# An antibody interface on a bacterial cupin domain

The antibody Fv covered a surface of a bacterial cupin domain-containing protein built mainly from β-strands. Glycine, alanine and valine made up much of this surface, alongside several charged side chains.

Target sequence: MMVRVEFDAGAVGAVHAHPHTQVTYVESGEFDVIIDGVETRLGPGDSFFVAPNLDHGAVCRKAGVLIDVFSPVREDFLDQDAEELY

Starting Fv: VH: QVQLPESGPRLVKPSETLSLTCSVSGESISSRKYLWTWIRQHPGKGLEWIGNIDYSGSTDYSPSLKTRLTISIDTSKNQFYLRLNSATAADTAVYYCARAPGKYPDYWDAGSYMTVWGQGTTVTVSS VL: DIVMTQSPLSLPVTPGEPASISCRSSQSLVDPLGLNVLDWYLQKPGQSPQLLIYLAKYQASGVPDRFSGSGSGTYFTLKISRVEAEDVGVYYCMQSHESPWTFGQGTKVEIK

The predicted pose of the binder on its target:
Amino acid sequence: MMVRVEFDAGAVGAVHAHPHTQVTYVESGEFDVIIDGVETRLGPGDSFFVAPNLDHGAVCRKAGVLIDVFSPVREDFLDQDAEELY
Amino acid sequence: QVQLPESGPRLVKPSETLSLTCSVSGESISSRKYLWTWIRQHPGKGLEWIGNIDYSGSTDYSPSLKTRLTISIDTSKNQFYLRLNSATAADTAVYYCARAPGKYPDYWDAGSYMTVWGQGTTVTVSS
Amino acid sequence: DIVMTQSPLSLPVTPGEPASISCRSSQSLVDPLGLNVLDWYLQKPGQSPQLLIYLAKYQASGVPDRFSGSGSGTYFTLKISRVEAEDVGVYYCMQSHESPWTFGQGTKVEIK
């Protein structure tokens, strides 16, 4: 499952741990990514991996876009409105 | 640019309802990304949070105002509203609307800080 | 309710000098990710408040580098490395870690 998410500068994505494996690509902007308490600064062209069941989040420092890829599918996202996924 | 002009009567009589409108321009108020917030500032004093509302109409109110307070949203007009019943002189203040990040778990959660503010409107409660 | 206490309440400054404002919360502002949910605002004379610092340490867009934030848990500091005449106004800390959102009393910064 692939999801494109737009962030304003200053927005924070705090994610409850999930069983899905996640790979995220930074399309644009600048992010401080926190995985299991470890903070890393990423920019366009960077990517990161979240192993299953790790707490993670991102602080958007410069407005940008993340492309999230989950395996298996995030069934909880399938019930959301399309507007909220873009 | 996103703008949040406040509007409504500048003079309210005691016991009447204080009613204000925040008109959002430059973005959609129906976005899940944001909380829409009312803040006030009493004459010569600091800032006080009144409450907020999200796109779905879910509200959070200051406990000190909760019994008199209604915040509502109209996504078709791109506006949100403040109603404060039974106004008293203690409600005299400058009223601001503001935009904060929403509390959505994946990418809109944590921290609610007002990135965009209205210009403020003065409301006087007096006979 | 989380009580926010600022010190000092009045801060006369000379342009070019550093300035420091502290903010103490009655409870920890640390979230599950380890972020401190504490923000700083400036209200210049006759203006609406504007965001300076979010999450204790991040500069808001367009904020000059002379403004910095630090601290964790219950004690936070805003620093201005070299005060300019345009920095006068009232500075507020705020927490949104718990409802109700609460502000400090404000610190009035003025040219002496």

Residues were numbered sequentially along each chain, not by an antibody convention. Initially, heavy-chain CDR-H3 lay along target G10 to V15, while the light chain covered target I34 and V59 and the acidic D32 and E39. All structures and changes in binding were computed, not measured. Each mutant was made from and compared with the working design, the best found up to that point.

## CDR-H3 and the surrounding loops

Heavy-chain Y107D and M114E with light-chain P32W were predicted to leave the antibody far better able to bind. Heavy-chain D107 exchanged packing on target G13 for a backbone-to-backbone hydrogen bond with A14, and heavy-chain E114 gained contact with target A9. Light-chain W32 covered target A14, V15, H16 and D55, where proline had made no steady contact. As the pose shifted, heavy-chain W108 also gained target F7, G13 and H56. Added aromatic packing plausibly helped, although no substitution was isolated. This became the working design.

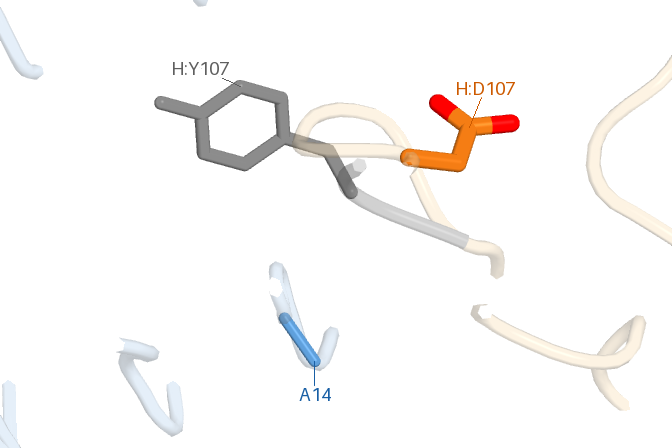
Heavy-chain Y107D beside target A14, with the old binder laid onto the new pose (old side chain gray, new orange, target residues blue). The close-ups each come from a single predicted structure, whose polar contacts are dashed; the text follows the consensus of the predictions, so the two can differ.

Heavy-chain Y104R and Y113K with light-chain K57M, set against the working design, gave a weaker predicted binder and were discarded. Heavy-chain R104 lost the tyrosine's packing on target V12 and A14, and light-chain M57 lost a salt bridge to target E39. Heavy-chain K113 preserved the contacts with target G10 and V12, but the pose moved and heavy-chain W108 lost its new packing, a possible cause of the decline.

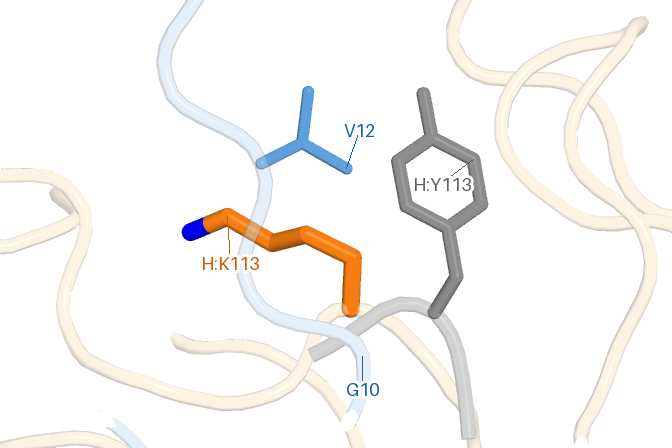
Heavy-chain Y113K beside target G10 and V12.

As a variant of the working design, heavy-chain Y104D and D109F with light-chain K57R and S99E was modelled as a stronger binder. Heavy-chain F109 packed against target V5, Q80 and A82, where aspartate had held no contact. Light-chain R57 kept the salt bridge to target E39 and added one to D32, despite the like charge of target R41 nearby. Light-chain position 99 remained out of contact. Heavy-chain D104 gave up target V12 and A14, suggesting that this packing was expendable. All four substitutions were carried forward.

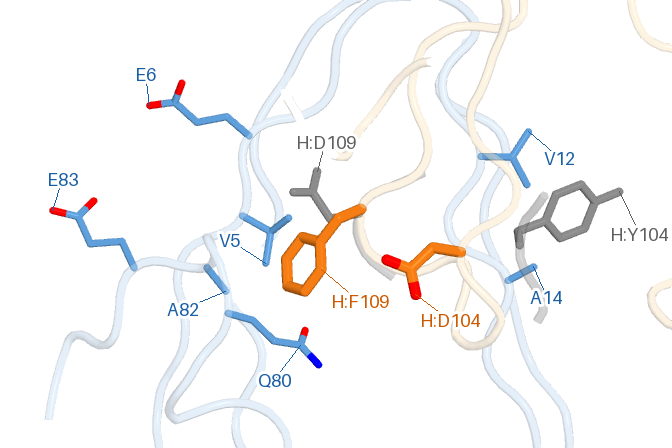
Heavy-chain D109F and Y104D with target V5, V12, A14, Q80 and A82.

For heavy-chain Y34H with light-chain H97Y, predicted binding was up, and both were retained. Heavy-chain H34 lost the tyrosine's hydrogen bond to target D8, and light-chain position 97 made no steady contact before or after. These contacts did not explain the gain.

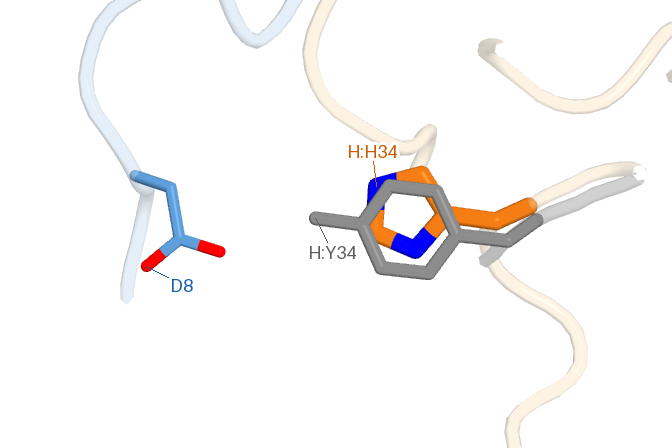
Heavy-chain Y34H near target D8.

## Aromatic side chains and the target backbone

Heavy-chain W108T and A110Q with light-chain Y54D and R57Y were expected to leave the antibody far less able to bind, and were not kept. No reliable pose emerged. Heavy-chain W108 had lain against target F7, V15, H56, L66, F77 and their neighbours while hydrogen-bonding to D68, a span threonine probably could not fill. Also at risk were the contacts of heavy-chain A110 with target V12, and of light-chain Y54 and R57 with target G10 and E39.

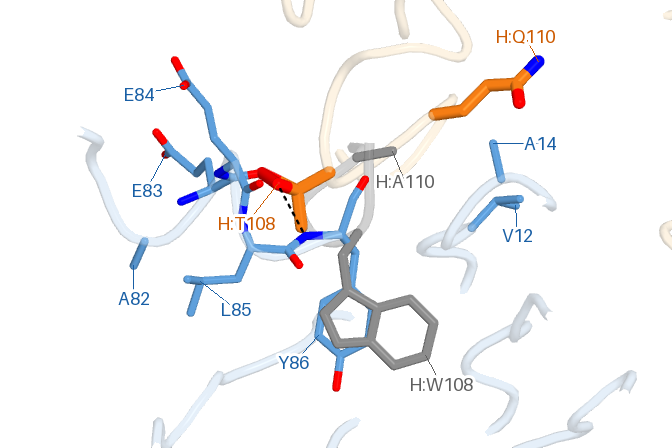
Heavy-chain W108T and A110Q with target V12, A14 and A82 to Y86.

Heavy-chain D107F and Y113P with light-chain W32P and Y58F gave a far weaker predicted binder than the working design, which stayed unchanged. The complex could not be placed with confidence. Proline lacks an amide hydrogen and may have disrupted the backbone pairing of heavy-chain Y113 with target G10. The light-chain substitutions removed the broad tryptophan ring and the hydroxyl that had presumably bonded to target D32.

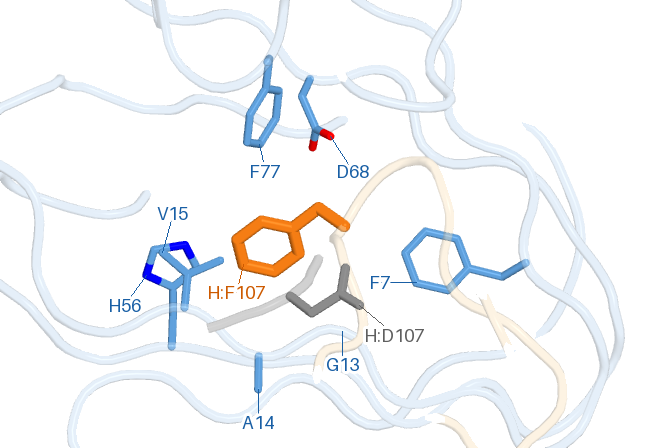
Heavy-chain D107F, laid onto the earlier pose, among target F7, A14, V15, H56 and F77.

Heavy-chain Y113P with light-chain L35Y was modelled as a much weaker binder and set aside. With no dependable pose, the cause was uncertain. Proline may have disturbed the pairing with target G10, or tyrosine may have fitted poorly where leucine had met target I34 and V59.

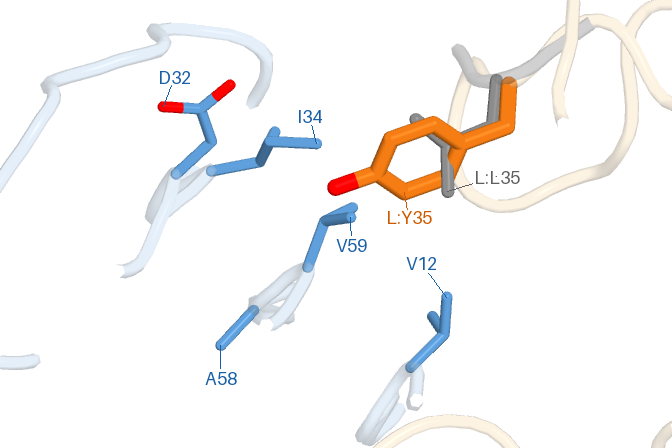
Light-chain L35Y, laid onto the earlier pose, near target V12, I34 and V59.

## Charged and polar contacts

For heavy-chain K33H and E114I, predicted binding was sharply down, and neither was retained. Histidine, usually uncharged, lost the lysine's salt bridge to target D81, and isoleucine lost the glutamate's contact with target A9. In the shifted pose, heavy-chain W108 left target F77, and heavy-chain S112 lost its hydrogen bond to the backbone of target A9.

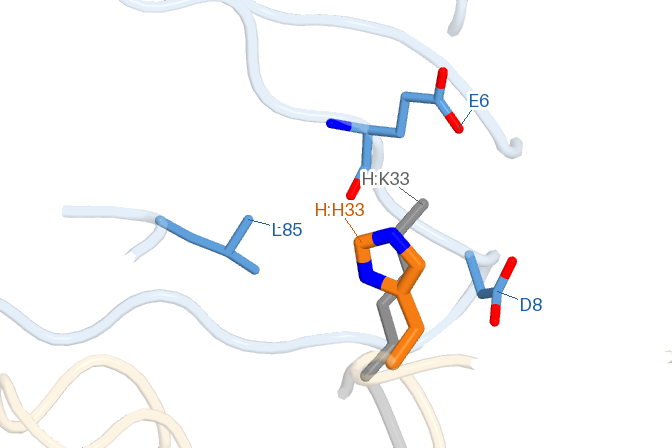
Heavy-chain K33H with target E6, D8 and L85, the old binder laid onto the new pose.

Heavy-chain D106R with light-chain Y58K was predicted to leave the antibody far less able to bind, and was dropped. Its placement was unresolved. The aspartate had hydrogen-bonded to the backbone of target H16, a role arginine might not fill. Lysine could in principle pair with target D32, but lacked the ring that had rested on target D32, V59 and R61.

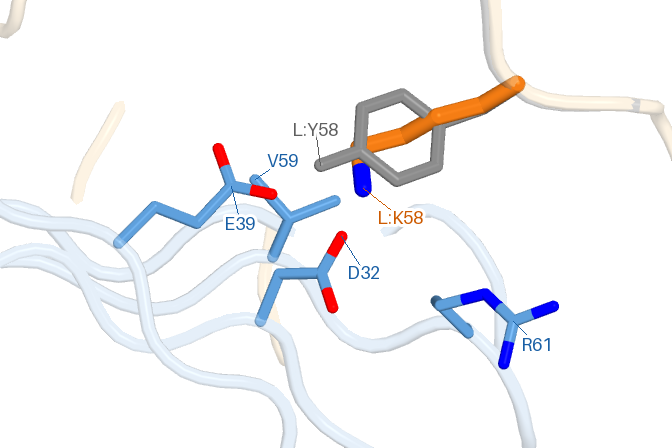
Light-chain Y58K, laid onto the earlier pose, with target D32, E39, V59 and R61.

## CDR-H3 and CDR-L1 along the strands

Heavy-chain G111L and Y113F with light-chain L35I and S61T gave a far weaker computed binder than the working design and were rejected. No trustworthy pose was obtained. Heavy-chain G111 had only grazed target G10 to V12, so leucine may have crowded the strand or restricted the loop. Changing the branching of light-chain L35 could also have disturbed its fit against target I34 and V59.

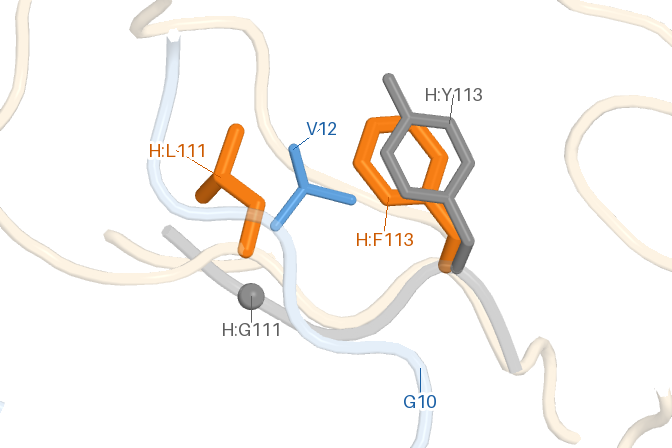
Heavy-chain Y113F and G111L beside target G10 and V12.

The mutant with heavy-chain K33N, W108Y, A110V and E114F was modelled as a much weaker binder and was not pursued. Heavy-chain Y108 made a backbone hydrogen bond with target A14 but, of the tryptophan's packing partners, kept only V15. Valine merely brushed target V12, while asparagine and phenylalanine lost target D81 and A9, respectively, as the pose shifted. A smaller aromatic ring seemed a poor replacement, though it was not tested alone.

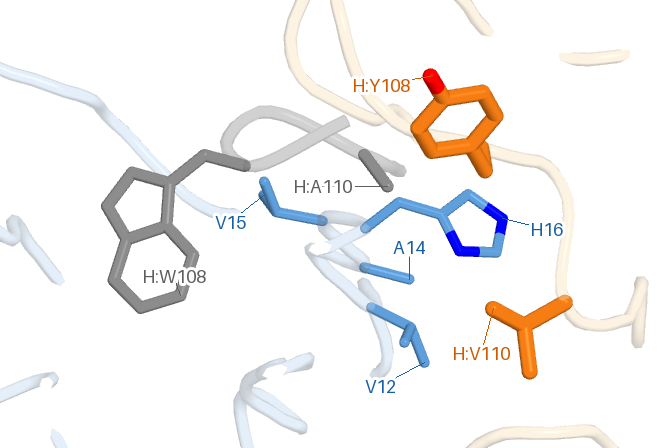
Heavy-chain W108Y and A110V with target V12 and A14 to H16, the old binder laid onto the new pose.

For heavy-chain P105S, D107L and E114G with light-chain L33S, expected binding fell steeply, and none was kept. The pose was uncertain. Serine probably could not reproduce the packing of light-chain L33 on target A14, I34, H56 and G57, and removing proline while adding glycine may have loosened CDR-H3.

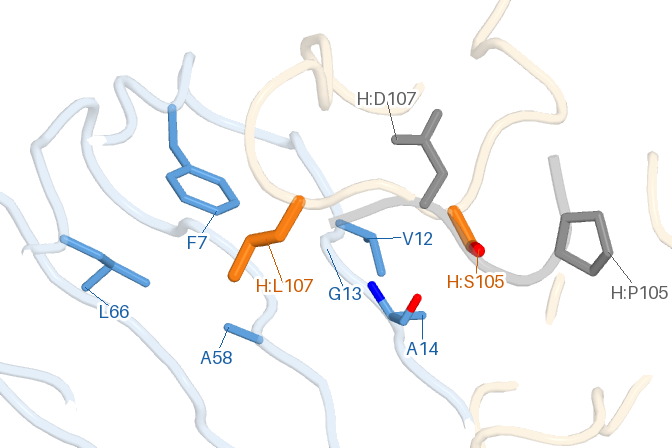
Heavy-chain D107L and P105S, laid onto the earlier pose, near target F7 and V12 to A14.

Heavy-chain K33R with light-chain W32A and L35Y was predicted to leave the antibody far less able to bind, and was discarded. Arginine traded the salt bridge with target D81 for a hydrogen bond to the backbone of target E6, and alanine lost all the tryptophan's contacts. Light-chain Y35 reached target V12, V15 and V59, but light-chain L33 lost target I34, H56 and G57, suggesting that CDR-L1 fitted less well overall.

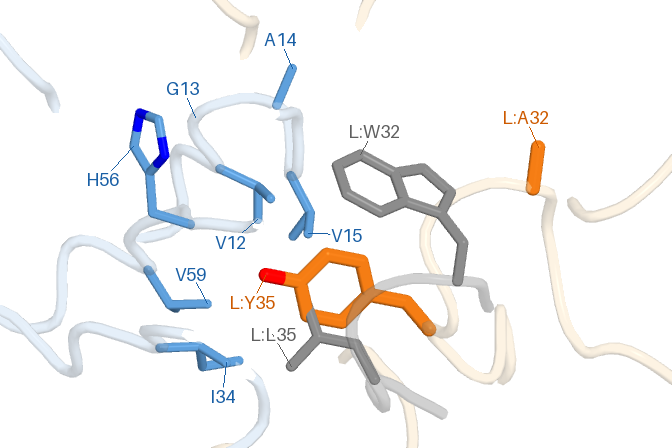
Light-chain L35Y and W32A with target V12 to V15, I34, H56 and V59.

Heavy-chain S112W with light-chain W32L, L33Y and R57E gave a far weaker predicted binder than the working design and was not adopted. The pose shifted, and heavy-chain W112 lost the serine's hydrogen bond to target A9. Light-chain Y33 moved onto target V12 and V59 and bonded to the V15 backbone, but light-chain L32 and E57 held no steady contacts. The glutamate was plausibly repelled by target E39.

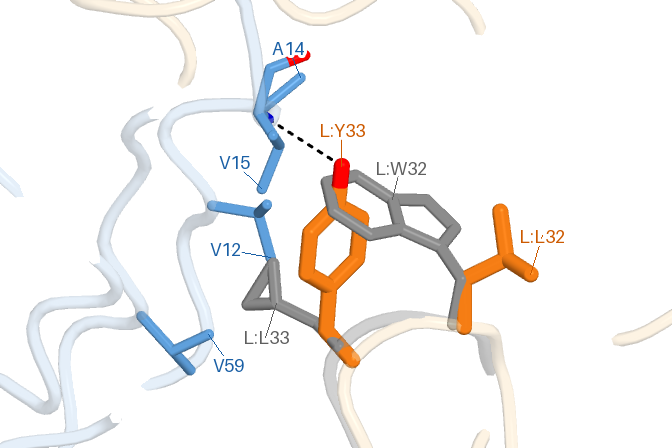
Light-chain L33Y and W32L with target V12, A14, V15 and V59, the old binder laid onto the new pose.

The mutant with heavy-chain A110V, S112G and E114P was computed to be a much weaker binder and was set aside. Valine added a backbone hydrogen bond with target V12 and packing on A14, but glycine and proline both lost target A9. Heavy-chain Y113 also lost its backbone pairing with target G10 in the altered pose, though it still touched that residue. The loop appeared to have slipped along the strand.

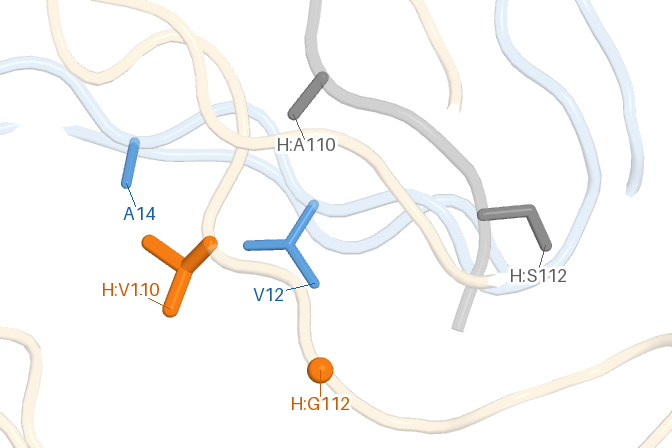
Heavy-chain A110V and S112G with target V12 and A14, the old binder laid onto the new pose.

## The interface as a whole

The best design combined heavy-chain Y34H, Y104D, Y107D, D109F and M114E with light-chain P32W, K57R, H97Y and S99E. Its interface was modelled confidently, and it was predicted to bind far better than the starting Fv.

Final Fv: VH: QVQLPESGPRLVKPSETLSLTCSVSGESISSRKHLWTWIRQHPGKGLEWIGNIDYSGSTDYSPSLKTRLTISIDTSKNQFYLRLNSATAADTAVYYCARAPGKDPDDWFAGSYETVWGQGTTVTVSS VL: DIVMTQSPLSLPVTPGEPASISCRSSQSLVDWLGLNVLDWYLQKPGQSPQLLIYLARYQASGVPDRFSGSGSGTYFTLKISRVEAEDVGVYYCMQSYEEPWTFGQGTKVEIK

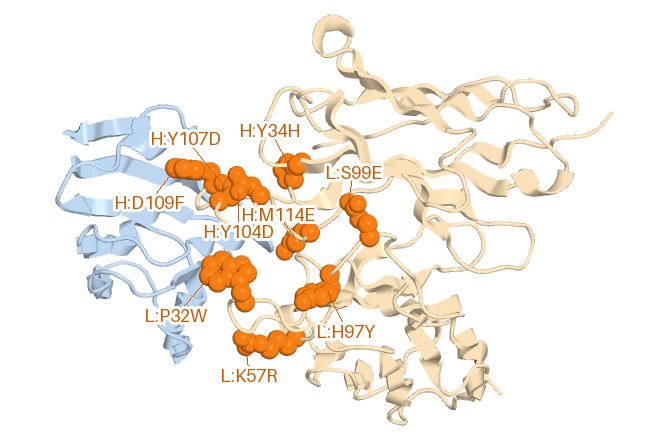
The final complex, with the target pale blue, the binder pale orange and side chains differing from the start as orange spheres.

The predictions favored large aromatics at heavy-chain W108 and F109 and light-chain W32, with light-chain L33, L35 and Y58 covering the patch around target I34 and V59. They also favored a CDR-H3 hydrogen-bonded to the target backbone through heavy-chain D106, D107, S112 and Y113, with small residues at heavy-chain 110 and 111 and glutamate at 114. Positive side chains at heavy-chain K33 and light-chain R57 complemented target D81 and E39.

The predictions disfavored mutants that shrank either tryptophan, replaced those CDR-L1 leucines, removed the positive charge at light-chain 57, or introduced proline or extra bulk across heavy-chain 110 to 114. Because substitutions always came in groups, each positional preference remained an inference.